# Fitting an antibody Fv to a helical face and an N-terminal loop

The site on UPF0352 protein SO_2176, from Gammaproteobacteria, posed two chemical problems at once. Its helical surface mixed hydrophobic side chains with glutamine, serine and lysine, so a binder had to cover greasy patches without stranding polar groups. Its N-terminal loop offered methionine and isoleucine alongside exposed backbone in need of hydrogen-bond partners.

Target sequence: MAIQSKYSNTQVESLIAEILVVLEKHKAPTDLSLMALGNCVTHLLERKVPSESRQAVAEQFAKALAQSVKSN

Starting Fv: VH: QVQLVQSGAEVKKPGASVKVSCKVSGYLLLVLVTHWVRQAPGKGLEWMGGFDALDGEAIYAQKFQGRVTMTEDTSTDTAYMELSSLRSEDTAVYYCATEEIFPFNGKPQSPWGQGTLVTVSS VL: QSVVTQPPSVSAAPGQKVTISCSGSSSNIGGYEVSWYQQLPGTAPKLLIYDNNKRPSGIPDRFSGSKSGTSATLGITGLQTGDEADYYCGTWDDSLDAGVFGGGTKLTVL

The two are predicted to dock like this:
């Protein structure tokens, strides 16, 4: 990419930390946390992505998530 | 893999406009940020602006504000940059480059198009 | 004239090492991640380093990056004649609300 993201790593990390604090405040176990976060992603895709493209975008998101959890 | 193929070279007169296209394959343009960068002969890289396809929003470098328009057609996965009121100093190679919006901890490829030479002469 | 500066040229012999600096301010390098690009003669730029110090697939580990304060550095060891190119750093600048590139550095391998 010619230009890095307009979001700094610090900005992204701060937002992630605040989201995780909400889950901790609710004492959410892992299954509840993943259910909530997954539904948040679904709602964002429904608002931002045209209906004919939602499956393809969801698949790209899922592929990126799967890649991110690989050790290599 | 993601590939970016740009439209062909153009010769323009001062005062005209040019519209350069950038066809994306191997990925959805809708989930990319497309950057436009130019390079005058013998000079360095100059960022012109970027377009976030999901938000439908552009950010233009102040130097080009009012002369540049960046648009996209997500049905054909093609990004466009139009520069108006051309001057001789706009002679350059124009590049598109893309950034994924899902940058988990994966390795980005951030491909560049091959470049489009725009020559502005009287 | 860029808000991020690079030396115009550097040179070293094959097998040697070289560093290329990228100097900015708190509104750019100090606050945002730095990328490095290699532009071989007659070609489009190619991503060499992202996120200050990470290499994309296919970039050998003799290319390295670092950032300290408002400066970033590209390191190249084991120089080869094929490394002759222009090198650019790039980042975001929040006071300009824009992407920015350094002015570029021509590397000569002699």

All structures here were modelled, and each effect on binding was a computational judgment of the predicted interface, not a measurement. HC and LC mark the antibody's heavy and light chains, and residues without either label belong to the target. Numbering is sequential along each chain, not by an antibody scheme.

At the start, CDR-H1 and CDR-H3 covered the helical face, while the target's N-terminus lay between the two antibody domains. Each round was compared with the baseline, meaning the best design up to that point.

## Around K48 and V57

Round 1 combined HC D55L in CDR-H2, LC Y50I in the framework and LC G99Q in CDR-L3. The variant was expected to bind about as well as the start and was not kept. Leucine gave up the salt bridge from HC D55 to K48. Meanwhile, previously idle positions reached the loop: LC I50 lay against Q4, and LC Q99 met I3 and hydrogen-bonded to the Q4 backbone. The gains and the loss may have cancelled.

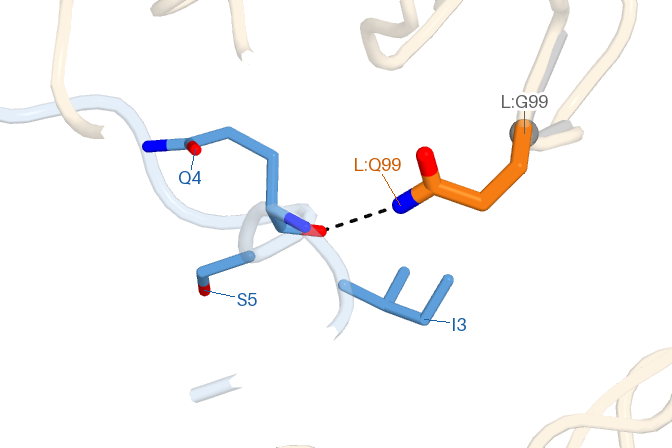
LC G99Q beside target I3, Q4 and S5, with the old side chain gray, the new one orange and target residues blue. Dashes in these pictures mark polar contacts in a single prediction; a bond that most other predictions lack is treated as absent in the text.

Round 2 tried HC V31M in CDR-H1, HC L54I in CDR-H2 and LC Y50H, and the prediction was a weaker binder. HC M31 still contacted V57, HC I54 still contacted K48, and LC position 50 stayed disengaged. However, HC E99 lost its packing against S5, and HC F102 came away from V57. The longer methionine may have disturbed nearby CDR-H3, although its effect was not isolated.

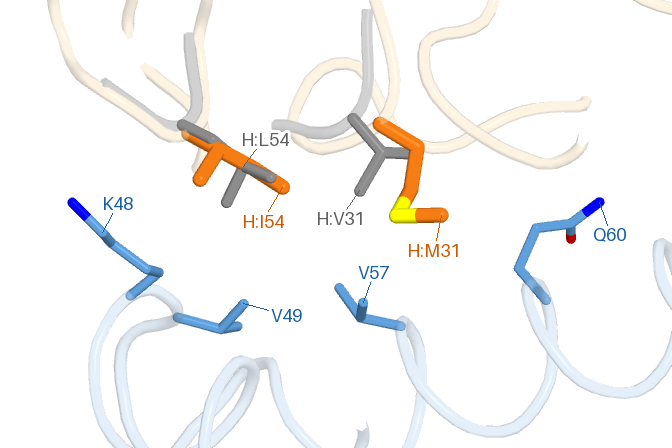
HC V31M and HC L54I with target K48, V49, V57 and Q60.

In round 3, HC L30N in CDR-H1 left expected binding about unchanged, so the starting design remained the baseline. Leucine had only grazed V49, P50, S53 and V57, and asparagine grazed S53 and V57. Contacts shifted elsewhere, including a lost K48 salt bridge and a new hydrogen bond from LC S35 to the I3 backbone. So peripheral a leucine probably had little hydrophobic burial to lose.

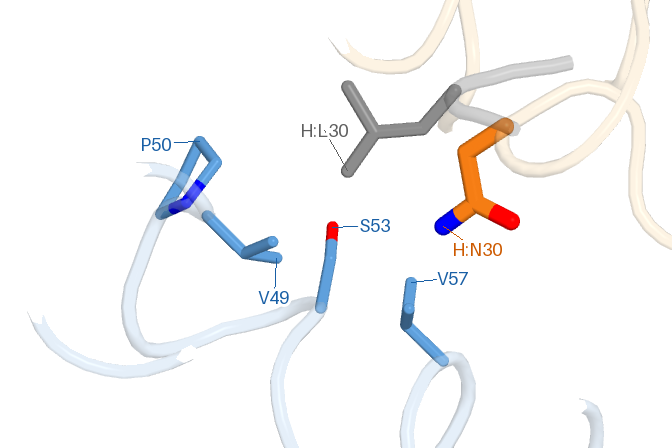
HC L30N near target V49, P50, S53 and V57.

## The heavy-chain loops on the helical face

Round 4 introduced HC G106V and HC K107E in CDR-H3. This design was expected to be a stronger binder, and both mutations entered the baseline. Glycine had made no lasting contact, whereas valine rested against Q67 and S68, extending coverage along the helix. Its branched side chain may also have restrained the loop. HC position 107 had no stable contact before or after, but a contribution from its charge reversal could not be excluded.

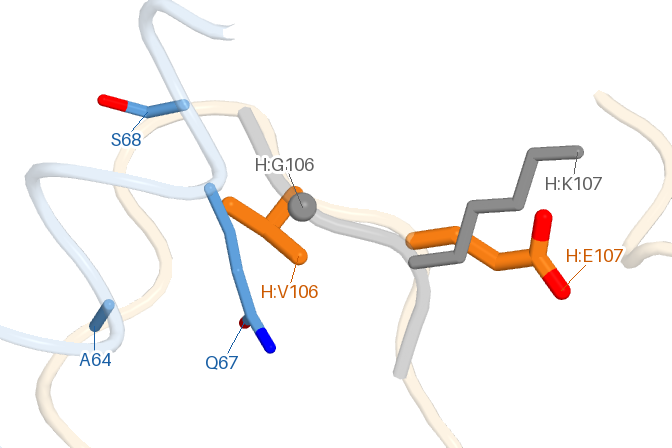
HC G106V and HC K107E with target A64, Q67 and S68.

Round 5 brought HC V31T, HC S110N in CDR-H3 and LC G31T in CDR-L1. A stronger binder was predicted, and all three were carried forward. HC T31 retained valine's contacts with V57 and Q60, offering a similar shape with a hydroxyl that plausibly suited this partly polar patch. HC N110 packed against I3, where serine had merely brushed M1 and A2. LC position 31 remained at the fringe of S8, while LC D51 gained a hydrogen bond to N9. No single mutation could be given the credit.

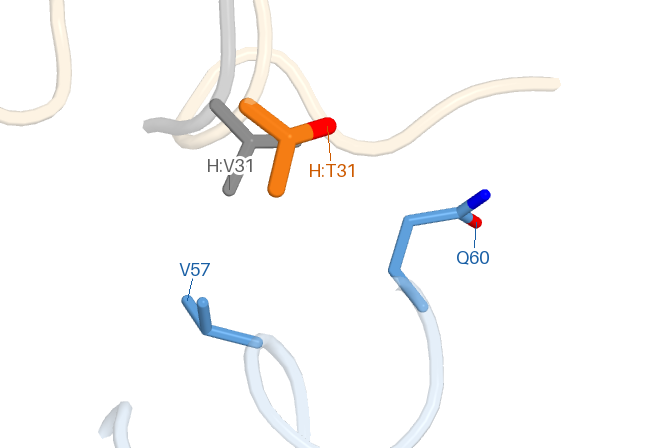
HC V31T beside target V57 and Q60.

With HC Y27T in CDR-H1 and HC F102V in CDR-H3, round 6 was expected to yield a comparable binder, and the baseline stood. HC Y27's hydrogen bond to Q60 disappeared, as did HC F102's packing against Q60 and F61. HC F104 also left F61, A64 and L65. Neighbours may have compensated for these losses: HC L28 and HC T31 made new interactions with Q60, and HC P103 reached S68.

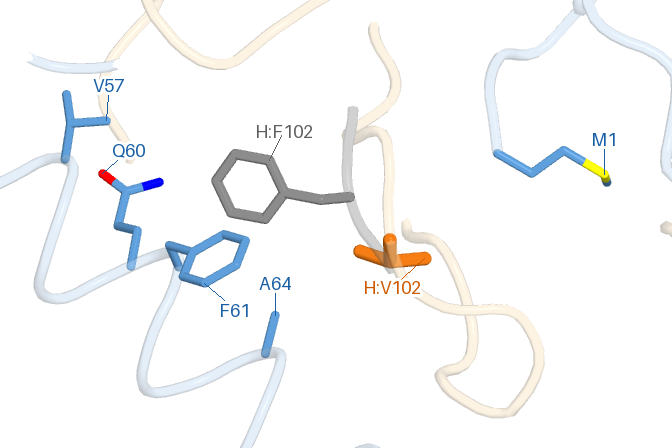
HC F102V with target M1, V57, Q60, F61 and A64.

Round 7 combined HC T31F, HC N105Q in CDR-H3 and LC Y50V, giving what was expected to be a much weaker binder. Phenylalanine added A56 to threonine's contacts, but HC L28 lost A56 and HC Y27 stopped packing against Q60, which suggested crowding. HC N105 had hydrogen-bonded to S68, and the longer glutamine found no steady partner. LC V50 only skimmed M1 and A2. Either crowding or the lost polar contacts could have contributed.

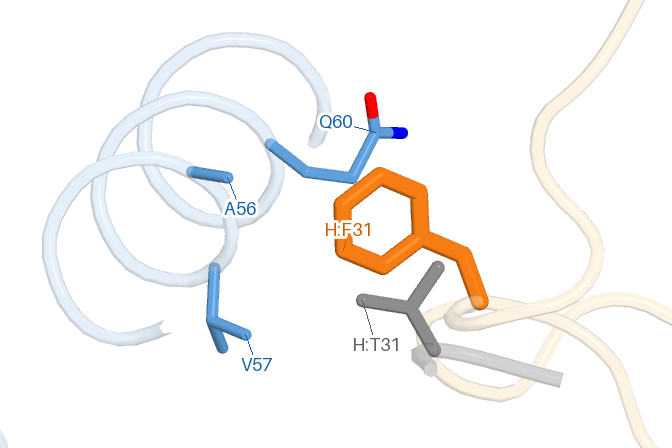
HC T31F with target A56, V57 and Q60.

## The N-terminal loop and the cleft between the domains

Round 8 tested HC D55E, LC Y50V and, in CDR-L2, LC D51Y. The result was expected to be a far weaker binder. HC E55 formed a salt bridge with K48, which aspartate had scarcely reached in this baseline. LC Y51, however, traded aspartate's hydrogen bond to N9 for contact with M1, and LC E33 came off S8. Disruption of this polar patch was one plausible cause. LC V50, again marginal to the target, was another, since it had also featured in round 7.

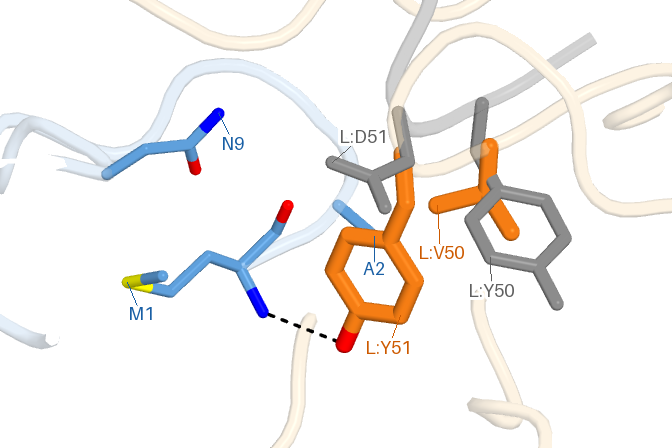
LC D51Y and LC Y50V near target M1, A2 and N9.

The lone mutation of round 9, LC D94S in CDR-L3, made no appreciable difference to predicted binding and was not retained. Neither side chain held a contact with the target, consistent with a charge that mattered little to the interface. Elsewhere, HC P103 gained contact with M1 and HC H35 lost I3.

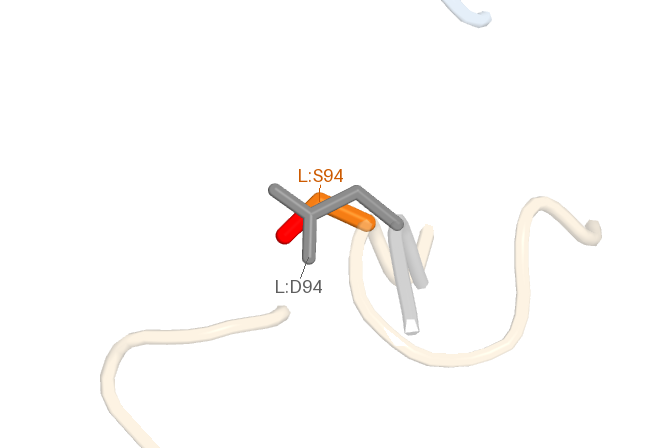
LC D94S, with no target residue near enough to be drawn.

Round 10 made HC D55Y together with HC E99W and HC N110Q in CDR-H3, and a much weaker binder was expected. HC E99 had packed against I3, but tryptophan only brushed A2 and I3, and HC H35 lost I3 too. HC Q110 preserved its I3 contact, while HC Y55 engaged nothing consistently. The bulky indole may have fitted poorly in the cleft, though the other mutations could have shared the blame.

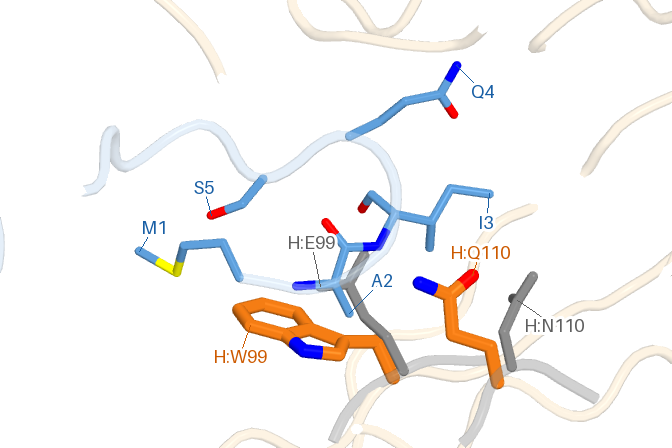
HC E99W and HC N110Q with target M1, A2, I3, Q4 and S5.

Round 11 paired HC N110L with LC E33Q in CDR-L1. The pair was expected to make a weaker binder. HC L110 contacted A2 in place of I3. LC Q33 kept glutamate's contacts with S8 and N9 and added hydrogen bonds to N9 and the Y7 backbone. Such bonds need not help, because they replace bonds to water. The altered packing at I3 or the missing negative charge may have mattered more.

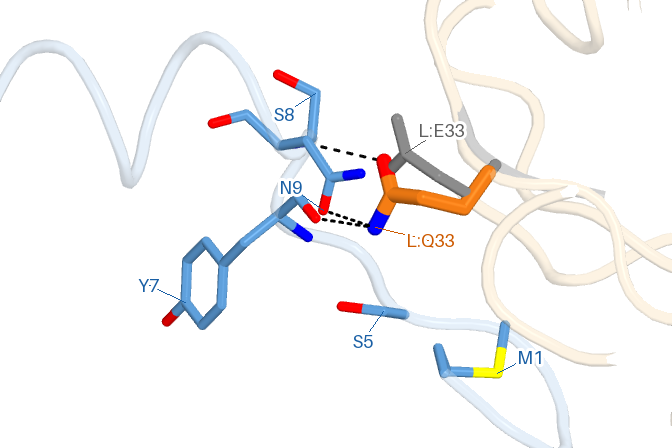
LC E33Q with target M1, S5, Y7, S8 and N9.

For round 12, the mutations were HC E99K, HC F102T and LC G90E in CDR-L3, and the modelled outcome was a weaker binder. The charge reversal moved HC position 99 from I3 to M1, and HC T102 lost the ring's contacts with Q60 and F61. LC E90 gained packing against I3 and Q4 and a bond to the Q4 backbone. Since round 6 had tolerated losing the same ring, the changed charges in the cleft were reasonable suspects.

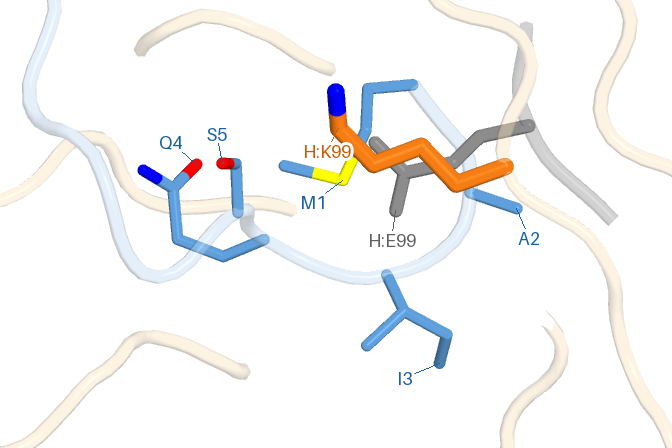
HC E99K beside target M1, A2, I3, Q4 and S5.

## The CDR3 loops and their neighbours

Round 13 placed HC E99T, HC F104P and HC V106P in CDR-H3. This variant was expected to be a weaker binder. HC F104 had spanned F61, A64, L65 and S68, whereas proline hardly reached A64 and S68. HC P106 kept S68 but lost Q67, and HC T99 contacted A2 as well as I3. Reduced coverage of the helix may have hurt, but round 6 had absorbed a similar loss, so backbone restriction by the prolines or removal of the glutamate could also have counted.

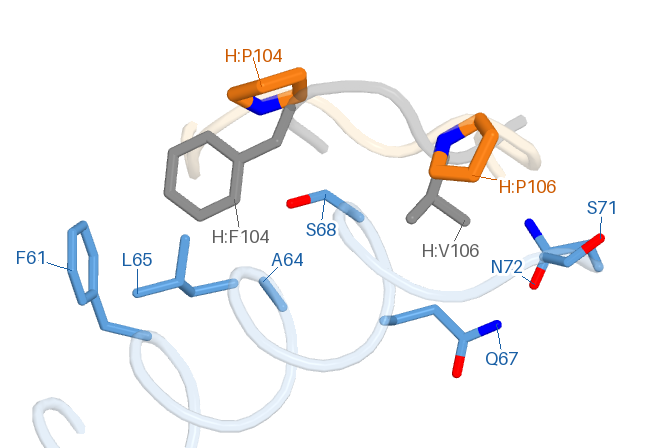
HC F104P and HC V106P with target F61, A64, L65, Q67, S68, S71 and N72.

Round 14 tried LC Y50L with LC V100Y in CDR-L3. Neither a stronger nor a weaker binder was expected, and the baseline was retained. LC position 100 hydrogen-bonded to Q4 through its backbone in both designs, which probably explained its tolerance of a larger side chain. LC L50 made only glancing contact with M1, and HC F104 stopped packing against S68.

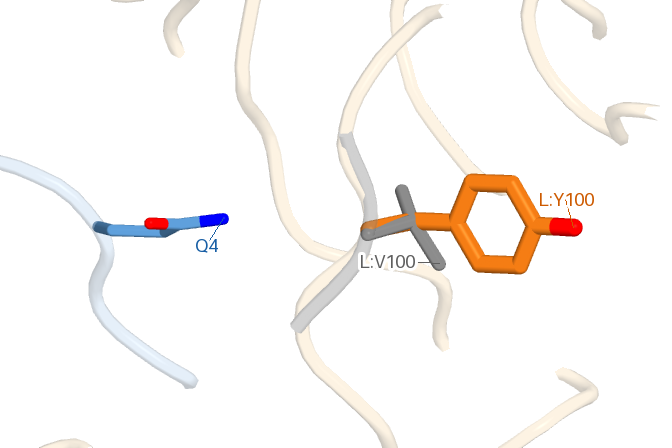
LC V100Y beside target Q4.

In round 15, HC P103N in CDR-H3 produced what was expected to be a stronger binder, and it became the baseline. Proline and asparagine both barely reached M1, so direct contact did not explain the gain. Next door, HC F104 exchanged its packing against S68 for a backbone hydrogen bond to that residue, while HC H35 lost I3. Removing proline's constraint may have let the loop settle better against the helix.

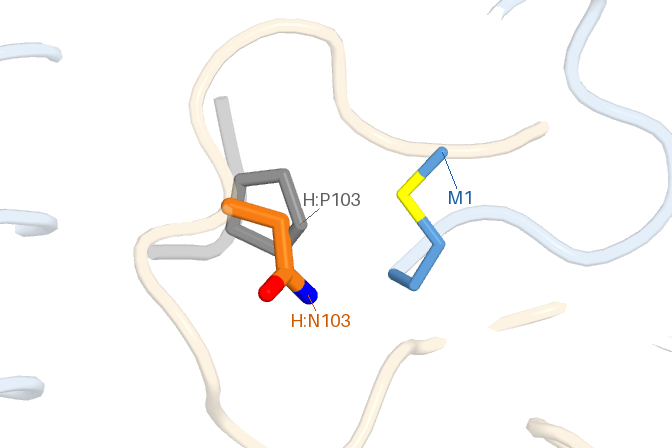
HC P103N near target M1.

Round 16 combined HC L54T, HC F102Y and HC V106A, and the prediction was a far weaker binder. HC Y102 kept V57 and F61 but lost Q60, and alanine only skimmed the Q67 and S68 surface that valine had covered. HC T54 remained peripheral, while the adjacent HC D55 lost its salt bridge to K48. Thinner packing and a hydroxyl near hydrophobic residues were plausible costs that could not be separated.

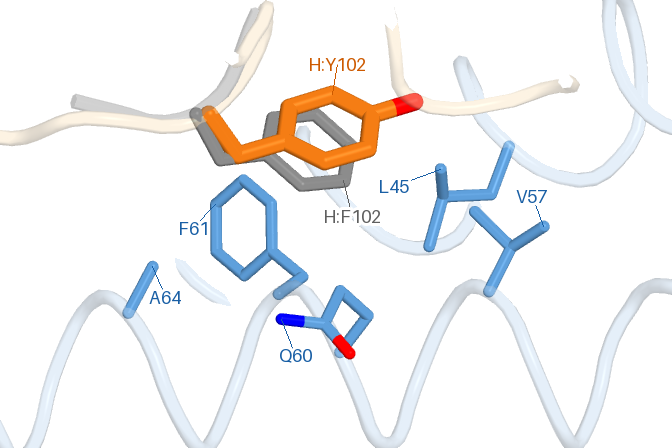
HC F102Y with target L45, V57, Q60, F61 and A64.

## The whole interface

The best design came from round 15 and was expected to be a much stronger binder than the start. It carried HC V31T, HC P103N, HC G106V, HC K107E, HC S110N and LC G31T, of which only HC P103N had been tested alone.

Final Fv: VH: QVQLVQSGAEVKKPGASVKVSCKVSGYLLLTLVTHWVRQAPGKGLEWMGGFDALDGEAIYAQKFQGRVTMTEDTSTDTAYMELSSLRSEDTAVYYCATEEIFNFNVEPQNPWGQGTLVTVSS VL: QSVVTQPPSVSAAPGQKVTISCSGSSSNIGTYEVSWYQQLPGTAPKLLIYDNNKRPSGIPDRFSGSKSGTSATLGITGLQTGDEADYYCGTWDDSLDAGVFGGGTKLTVL

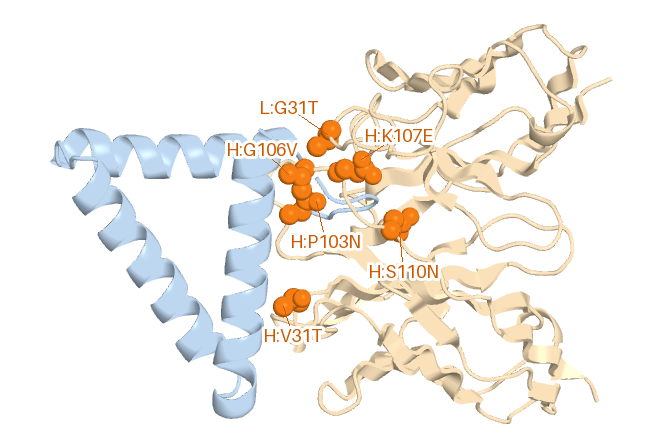
The whole final complex, with the target pale blue, the binder pale orange and side chains that differ from the start shown as orange spheres.

On the helical face, the predictions favored a compact threonine at HC 31 against V57 and Q60, valine at HC 106 over Q67 and S68, and asparagine over proline at HC 103. HC F102 and HC F104 covered the hydrophobic patch around F61, and HC Y27 bonded to Q60, although the rings at HC 27 and HC 102 could be replaced together at little predicted cost. The K48 salt bridge appeared dispensable.

Along the N-terminal loop, the favored design held I3 with HC E99 and HC N110, supported by framework residues LC Y37 and LC L47. The aromatic LC Y32 and LC W92 lay along S5 to S8, the CDR-L3 backbone bonded to Q4, and the acidic LC E33 and LC D51 bonded to N9.

The changes to avoid were all inferred from combined mutations: bulk at HC 31, replacement of HC E99 or HC N110, prolines at HC 104 and HC 106, alanine at HC 106, valine at LC 50 and tyrosine at LC 51. Overall, the predictions favored well-fitted hydrophobic coverage of the helix, with the polar partners of the N-terminal loop left in place.